Scientist: The target is ORF51 from Nitrosopumilaceae spindle-shaped virus: MNLQEIENCIIAVKPTMKEEFQAHFLRAICESENFEDSKPNIQKRMMELYPTKIGYNWASCPVWKAVLNKQCPSKEKLFSFDKKTKVYKMNNDEPITEAQREKLIGLVRDLLK

The starting antibody Fv is: VH: EVQLVQSGAEVKKPGASVKVSCKASGYTITDYDMYWVRQAPGQGLEWIGEIHERYDLINFNEKFKSRATLTVDTSTSTAYLELSSLRSEDTAVYYCARGTGGSYWGQGTLVTVSS VL: DIQMTQSPSSLSASVGDRVTITCKASQNIDDDLAWFQQKPGKAPKGLIRSADSLKSGVPSRFSGSGSGTDFTLTISSLQPEDFATYYCQQSDSDEDTFGQGTKVEIK

Computed backbone of the complex, before any changes:
């Protein structure tokens, strides 16, 4: 996906009773090196970012990925899971700069307002 | 701009080795999986193996496992395929490609093995 | 290893035709399937990732579908530049495999 497609996917995330956890998951990956990370590291980062939040079901990472992909208006999926490396990865075709990272994080934060 | 630029064509004798280079630019080579694929004349694509430096991941097609070596030189942003004990059936165009779904491919390197 | 079988091996079609190519895996590969296009003398080009995810810059007449073992690439209205060989590739296992290819020729 190019950057504009990624931004459009983030903006398209819809309010649901479970959107909060999906947005926390999405932010944790956006803060990860190269927009990818393992489940344990994503879990740790979500708890660091949202230290008062309770009720995460860590078996739900595949569900959060699937919901985020389904809500994305692009034909390309926003996230993949690599069975060889055990990481969840944002499907960016080009490297994302630190300024672009901060913009994406801002869009994700807007989901929680 | 992401680019993969491969070394030039090679002519080898049976029993020799060849080392094909793939220089990556426009991204950090350790951040993505690198595939190696070959195509014999008039034939389909054959997956050789993969290397992901960040995750210390190397996998091979079993057919090549005993003869193939995959490396990455991070200081030059260059991936290498070395294939030893060459035979005439190793005559092919050799490609490097970045990651699942092959967003970026090298231009190919023709390796000819003849006596 | 996982065997990938494409059908048909070749086909002849006219500009404007709807073309369907299938790929069958010997075991469940979830959606870990990609489609590639290759023209003579050129490197392959990625079209579709994760069975149905169209890559950026690929025309919308290309689409993919399927999961598990049965996958389809569809070209809704064949264009002159679409005459090429098409490959599927699975990446579910540690040893990736390509299908044998489907050559799409002008009729």
């Amino acid at each position: 996906m190019n950057l504009q497609e990624i931004e459009n996917c983030i903006i398209a995330v819809k309010p649901t009773m479970k959107e909060e956890f999906q947005a926390h998951f999405l932010r944790a990956i956006c803060e990860s090196e190269n927009f990818e990370d393992s489940k344990p590291n994503i879990q740790k980062r979500m708890m660091e970012l949202y230290p008062t939040k309770i009720g995460y079901n860590w078996a739900s990472c595949p569900v959060w990925k699937a919901v985020l992909n389904k809500q994305c208006p692009s034909k390309e999926k926003l996230f993949s899971f690599d069975k060889k490396t055990k990481v969840y990865k944002m499907n960016n075709d080009e490297p994302i700069t630190e300024a672009q990272r901060e913009k994406l994080i801002g869009l994700v934060r807007d989901l929680l307002k | 701009e992401v680019q993969l630029v491969q070394s030039g064509a090679e002519v080898k004798k049976p029993g020799a080795s060849v080392k094909v280079s793939c220089k990556a630019s426009g991204y950090t080579i350790t951040d993505y999986d690198m595939y190696w694929v070959r195509q014999a004349p008039g034939q389909g694509l054959e997956w050789i193996g993969e290397i992901h430096e960040r995750y210390d991941l190397i996998n091979f097609n079993e057919k090549f496992k005993s003869r193939a070596t995959l490396t990455v030189d991070t200081s030059t942003s260059t991936a290498y395929l070395e294939l030893s004990s060459l035979r005439s059936e190793d005559t092919a165009v050799y490609y490097c490609a970045r990651g699942t779904g092959g967003s970026y491919w090298g231009q190919g390197t023709l390796v000819t093995v003849s006596s | 290893d996982i065997q990938m079988t494409q059908s048909p091996s070749s086909l002849s079609a006219s500009v404007g035709d709807r073309v369907t190519i299938t790929c069958k895996a010997s075991q469940n590969i979830d959606d870990d399937l990609a489609w590639f296009q290759q023209k003579p003398g050129k490197a392959p080009k990625g079209l579709i990732r994760s069975a149905d995810s169209l890559k950026s810059g690929v025309p919308s007449r290309f689409s993919g579908s399927g999961s598990g073992t049965d996958f389809t690439l569809t070209i809704s209205s064949l264009q002159p530049e679409d005459f090429a060989t098409y490959y599927c590739q699975q990446s579910d296992s540690d040893e990736d495999t390509f299908g044998q290819g489907t050559k799409v020729e002008i009729k």

Colleague: Every structure and binding outcome here is a computed prediction, not a measurement.

Scientist: Numbering each chain sequentially, what does heavy-chain Tyr32Leu + light-chain Asp52Ala do?

Colleague: The modelled interaction gets weaker. Originally, Tyr32 rests against target Lys89 and hydrogen-bonds to target Asn92, while Asp52 forms a salt bridge with target Lys77. The variant has no reliable pose, but neither new side chain can make those polar bonds.

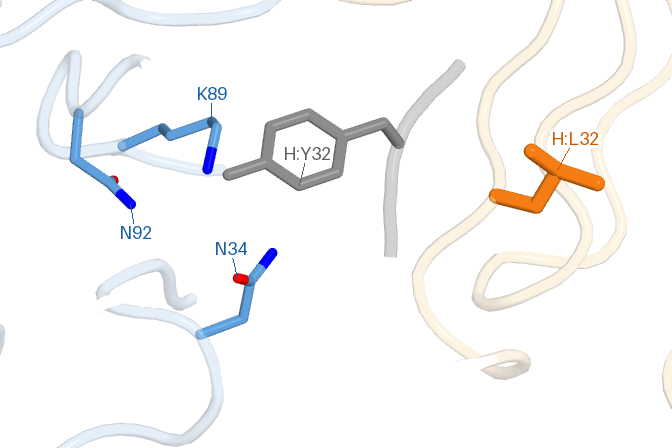
Heavy-chain Tyr32Leu, overlaid on the earlier pose, with the old side chain gray, the new orange, and target Asn34, Lys89 and Asn92 blue. In every panel, a dashed line is a polar contact in that particular model; a bond that most other predictions lack is treated as absent in the text.

Scientist: What about heavy-chain Tyr104Leu + light-chain Asp30Asn?

Colleague: Predicted binding weakens. Leucine cannot keep Tyr104's hydrogen bond to target Glu94, and asparagine lacks the charge that pairs Asp30 with target Lys83. Either loss could matter, though the new contacts are uncertain.

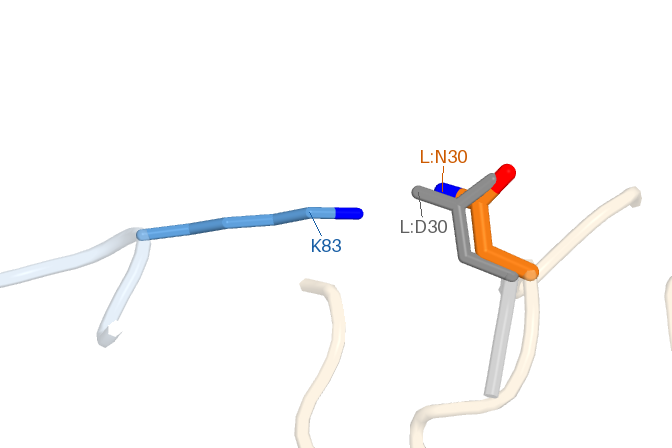
Light-chain Asp30Asn, overlaid on the earlier pose beside target Lys83.

Scientist: And heavy-chain Tyr27Arg + light-chain Arg49Lys?

Colleague: This gives a weaker modelled interaction, with no dependable placement. Tyr27 normally lies against target Pro95, and framework Arg49 bonds with target Glu76 and Asn91. Lysine preserves the charge, but perhaps not arginine's hydrogen-bonding geometry.

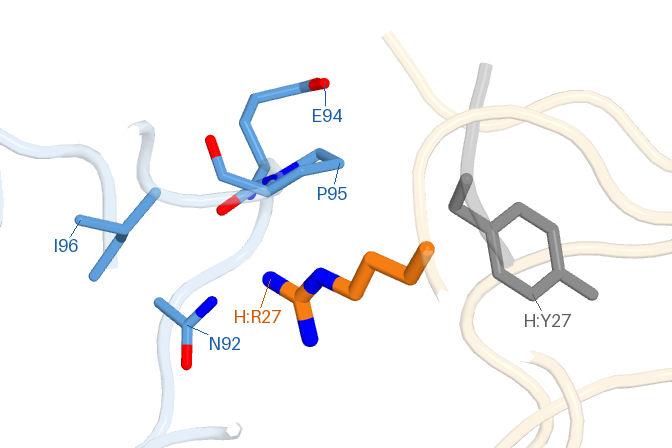
Heavy-chain Tyr27Arg near target Glu94 and Pro95.

Scientist: How does light-chain Arg49Glu + Asp96Asn fare?

Colleague: It comes out weaker in the prediction. One mutation puts a like charge opposite target Glu76, and the other neutralizes a salt-bridge partner of target Lys84. Poorer charge matching is plausible, although the pose is unresolved.

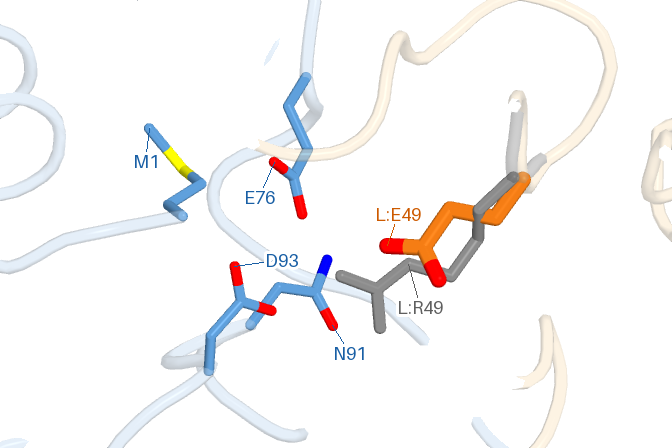
Light-chain Arg49Glu, overlaid on the earlier pose near target Glu76, Asn91 and Asp93.

Scientist: What happens with heavy-chain Tyr27Thr + light-chain Ser53Leu?

Colleague: The computed interaction weakens, so the starting sequence remains the working design. Threonine offers target Pro95 less surface, and leucine lacks the hydroxyl that links Ser53 to the backbone of target Lys77. Where the replacements settle is unclear.

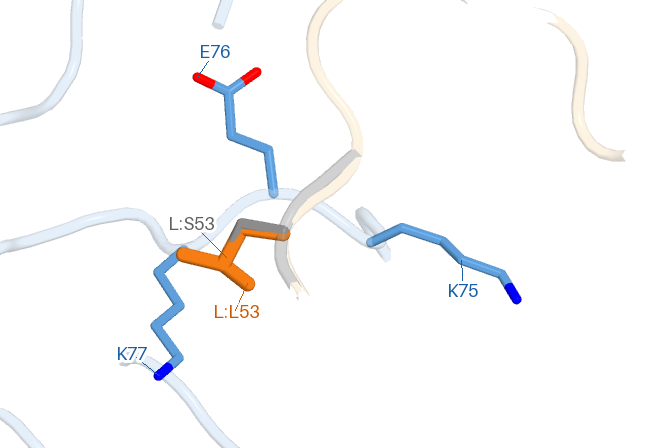
Light-chain Ser53Leu, overlaid on the earlier pose beside target Lys75, Glu76 and Lys77.

Scientist: What about heavy-chain Thr100Asn + light-chain Ser53Gly?

Colleague: The modelled interaction gets much stronger, and this becomes the working design. In CDR-H3, Thr100 has no stable target contact, whereas Asn100 hydrogen-bonds to target Asn91. Heavy-chain Ser103 also gains a bond to target Asp93. Gly53 gives up serine's bond and only grazes target Lys75 through Lys77, possibly letting CDR-L2 settle more comfortably. Neither mutation can be credited alone.

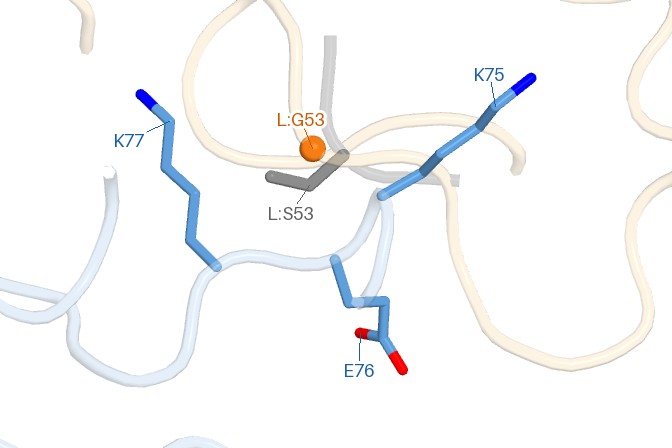
Light-chain Ser53Gly beside target Lys75, Glu76 and Lys77.

Scientist: From there, what does light-chain Gly53Asp + Asp92Glu do?

Colleague: Predicted binding is far weaker, with no trustworthy pose. Aspartate adds bulk and negative charge near target Glu76, where glycine needs little room. Glutamate keeps Asp92's charge, but its extra length may disturb the salt bridge with target Lys83.

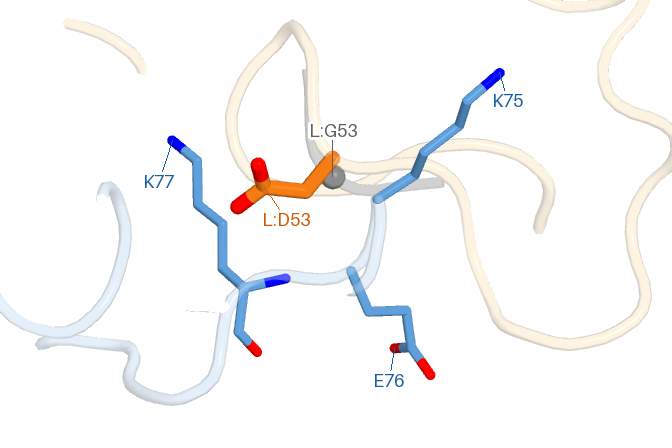
Light-chain Gly53Asp, overlaid on the earlier pose beside target Lys75, Glu76 and Lys77.

Scientist: And heavy-chain Tyr104His + light-chain Asp96Thr?

Colleague: That weakens the modelled interaction. Tyr104 sits against target Asp93 in the working design, but histidine only brushes it. Thr96 loses the salt bridge to target Lys84, and heavy-chain Ser103 loses its bond to target Asp93.

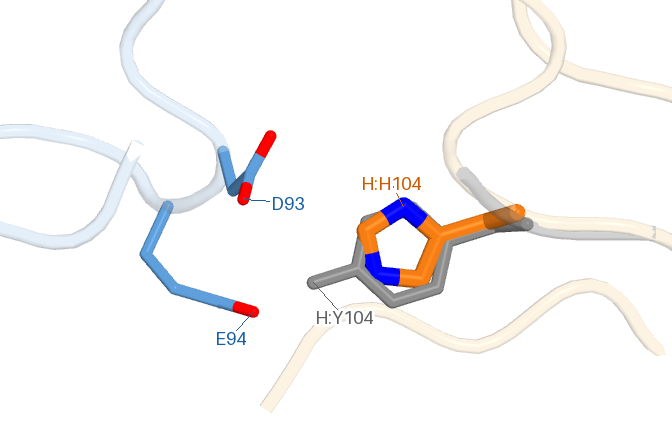
Heavy-chain Tyr104His near target Asp93 and Glu94.

Scientist: How about heavy-chain Tyr32Arg + Tyr55Thr?

Colleague: Computed binding gets much weaker. Tyr32 contacts target Lys89 and Asn92, while Tyr55 hydrogen-bonds to target Glu36 and covers target Thr85 and Val87. The new arrangement is uncertain, but arginine may repel that lysine, and threonine is probably too short to span Tyr55's patch.

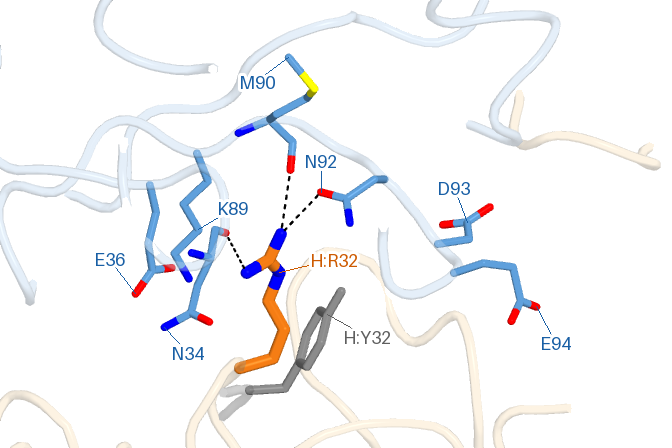
Heavy-chain Tyr32Arg near target Asn34, Lys89 and Asn92.

Scientist: What comes of heavy-chain Asp31His + Ser103Lys?

Colleague: The predicted interaction strengthens, and both mutations join the working design. His31 keeps aspartate's backbone hydrogen bond and packing with target Asn34. Lys103 replaces a hydrogen bond to target Asp93 with packing and a salt bridge, a plausible but unisolated source of the gain. Elsewhere, light-chain Lys55 gains packing against target Glu76, while target Asn91 loses its bond to heavy-chain Asn100 and its packing with light-chain Arg49.

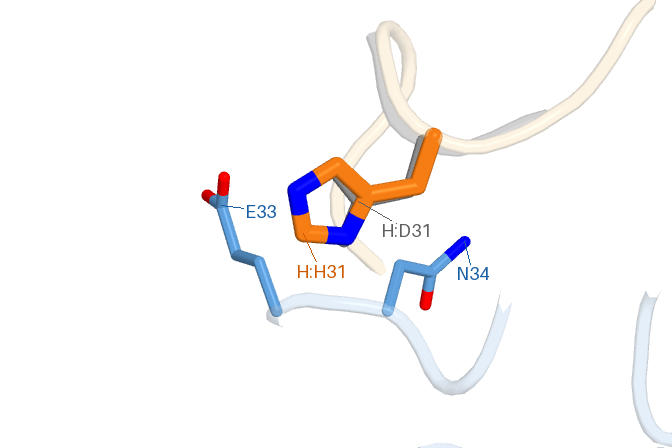
Heavy-chain Asp31His beside target Glu33 and Asn34.

Scientist: And heavy-chain Leu57Asp + light-chain Asp96Tyr?

Colleague: A much weaker modelled interaction results. Both original residues hold target Lys84, Leu57 by packing and Asp96 by charge. No reliable pose emerges, but this lysine may need its nonpolar and acidic partners where they already are.

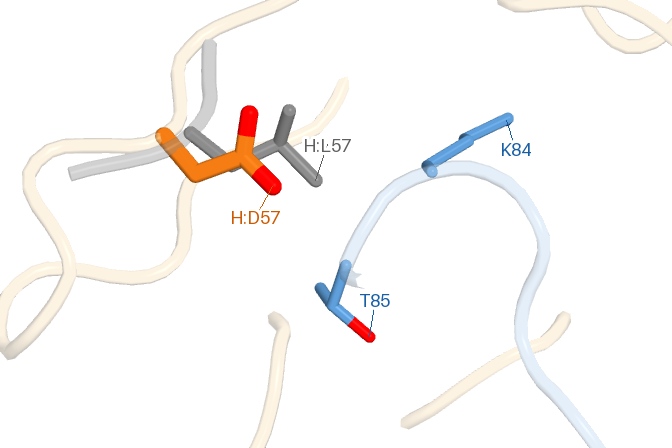
Heavy-chain Leu57Asp, overlaid on the earlier pose near target Lys84 and Thr85.

Scientist: What does heavy-chain Tyr55Ile + light-chain Ser50Ile do?

Colleague: Predicted binding weakens sharply, and the placement is doubtful. Isoleucine, like threonine earlier, lacks Tyr55's reach toward target Glu36. Ser50 lies against target Lys77 and bonds to it through its own backbone, an approach that a branched side chain might obstruct.

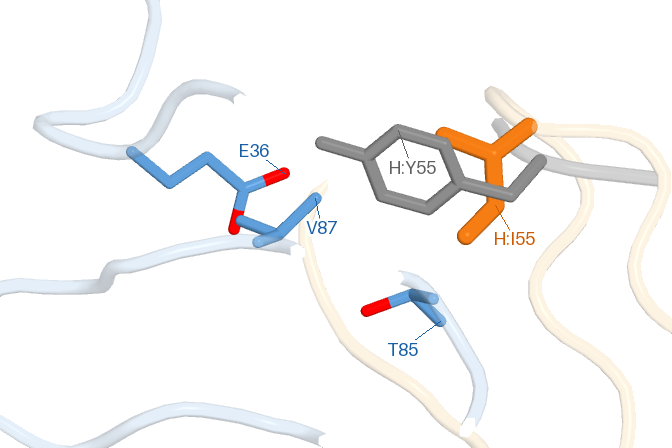
Heavy-chain Tyr55Ile near target Glu36, Thr85 and Val87.

Scientist: How does heavy-chain Tyr27Phe + light-chain Ser56His compare?

Colleague: The computed interaction is weaker. Phe27 still meets target Pro95, and His56 keeps the bonds to target Glu5 and Glu76 while adding packing against that Glu5. These local contacts don't explain the decline, though heavy-chain Tyr32 stops hydrogen-bonding to target Asn92.

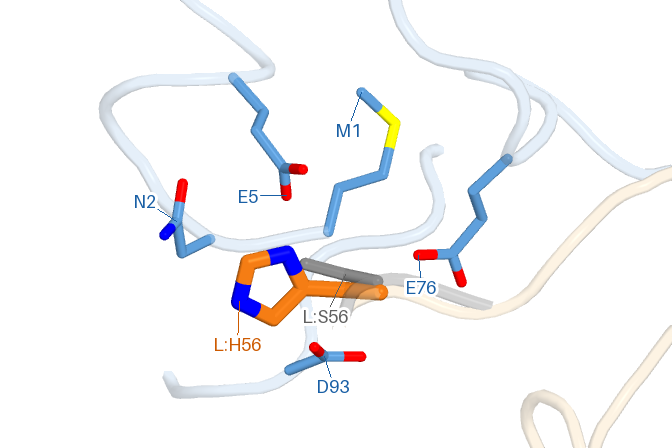
Light-chain Ser56His near target Glu5 and Glu76.

Scientist: What about heavy-chain Tyr32Leu + Asn100Ser?

Colleague: It makes the modelled interaction much weaker. Both original residues lean on target Lys89, but Leu32 has no lasting target contact and Ser100 scarcely reaches that lysine. Heavy-chain His31 and Arg98 also lose their bonds to target Asn34 and Asp93, respectively. New contacts elsewhere, including heavy-chain His52 against target Thr85, apparently cannot compensate.

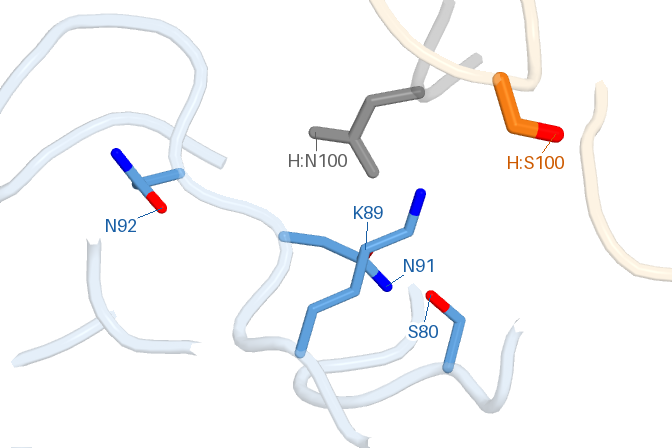
Heavy-chain Asn100Ser near target Lys89, Asn91 and Asn92.

Scientist: And heavy-chain Arg54Lys + light-chain Ser93Gly?

Colleague: Predicted binding is essentially unchanged, so the working design stays. Lys54 preserves the salt bridges to target Glu33 and Glu36, suggesting that positive charge is what matters there. Gly93, like serine, only skims target Lys84. Light-chain Asp94 gains a backbone bond to that lysine, while heavy-chain Tyr32 and light-chain Asp31 lose polar contacts.

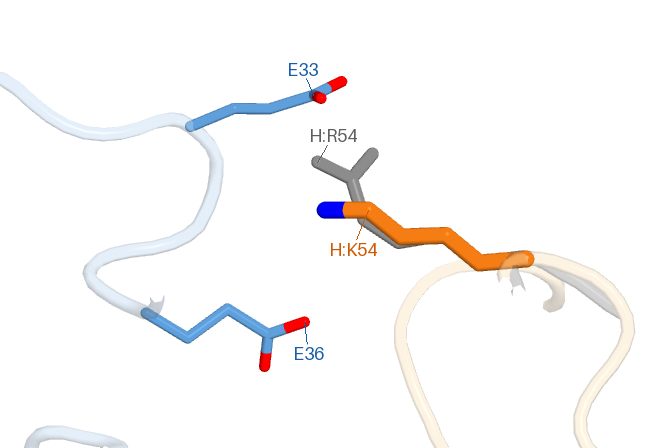
Heavy-chain Arg54Lys beside target Glu33 and Glu36.

Scientist: What happens with light-chain Asp30Ser + Lys55Tyr?

Colleague: The modelled interaction becomes far weaker. Ser30 trades the salt bridge with target Lys83 for a hydrogen bond. The new tyrosine still touches target Glu76 but loses lysine's salt bridges to it and to target Asp93. Light-chain Asp31 also loses its bridge to target Lys77. Neutral contacts seem poor substitutes for these charge pairs.

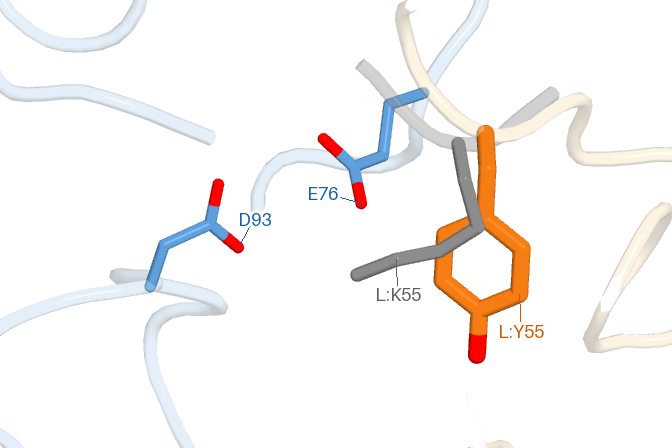
Light-chain Lys55Tyr near target Glu76 and Asp93.

Scientist: How about light-chain Leu54Ile + Ser56Arg?

Colleague: Binding is predicted to weaken. Ile54 retains the backbone pairing with target Lys75 and Glu76. Arg56 gains a salt bridge to target Glu5 and packing with target Asn2, but loses serine's backbone bond to target Glu76. Heavy-chain Tyr32 and Tyr104 and light-chain Asp31 lose polar contacts too, which may outweigh the new bridge.

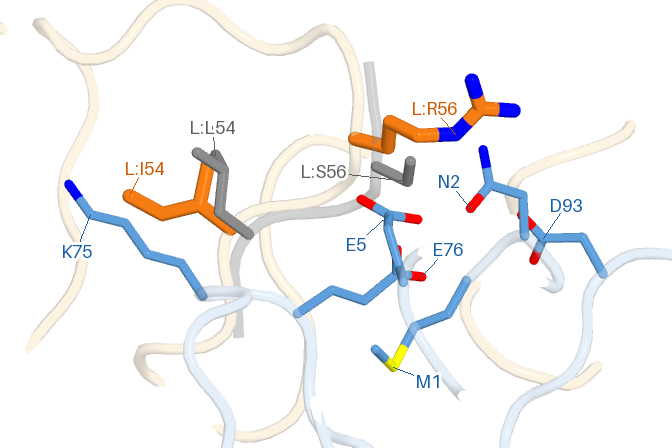
Light-chain Leu54Ile + Ser56Arg near target Asn2, Glu5, Lys75 and Glu76.

Scientist: Which design is best overall?

Colleague: The one carrying heavy-chain Asp31His + Thr100Asn + Ser103Lys and light-chain Ser53Gly. Its modelled interaction is much stronger than the starting antibody's, with moderate confidence in the interface. Its sequence is: VH: EVQLVQSGAEVKKPGASVKVSCKASGYTITHYDMYWVRQAPGQGLEWIGEIHERYDLINFNEKFKSRATLTVDTSTSTAYLELSSLRSEDTAVYYCARGNGGKYWGQGTLVTVSS VL: DIQMTQSPSSLSASVGDRVTITCKASQNIDDDLAWFQQKPGKAPKGLIRSADGLKSGVPSRFSGSGSGTDFTLTISSLQPEDFATYYCQQSDSDEDTFGQGTKVEIK

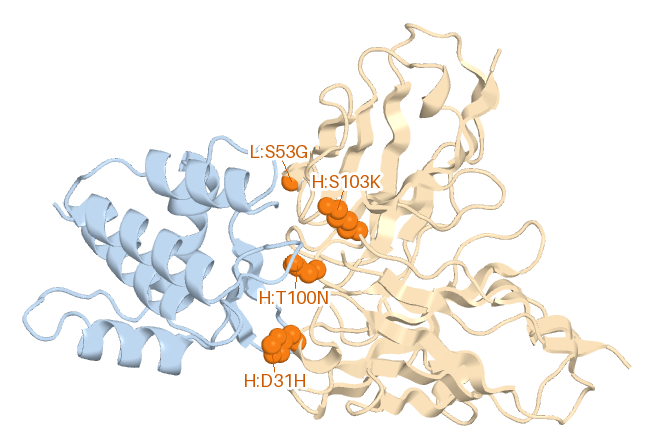
The final complex, with the target pale blue, the binder pale orange and the mutated side chains as orange spheres.

Scientist: So what does this target want from a binder?

Colleague: The predictions favor matching its charges patch by patch. Acidic side chains meet its lysines: light-chain Asp31 and Asp52 at target Lys77, light-chain Asp30, Asp32 and Asp92 at target Lys83, and heavy-chain Glu50 with light-chain Asp96 at target Lys84. Basic side chains meet its acids: arginine or lysine at heavy-chain 54 for target Glu33 and Glu36, light-chain Lys55 for target Glu76 and Asp93, and heavy-chain Lys103 for that same aspartate.

They also favor tyrosines at heavy-chain 27, 32, 55 and 104 for packing or hydrogen bonding, heavy-chain Leu57 and Asn100 against target Lys84 and Lys89, and small residues at light-chain 50, 53 and 56, where CDR-L2 runs close to the target. Because the mutations come in pairs, these individual preferences remain inferences. Overall, the predictions argue against neutralizing paired charges, replacing those tyrosines or crowding CDR-L2, even when doing so adds a local contact.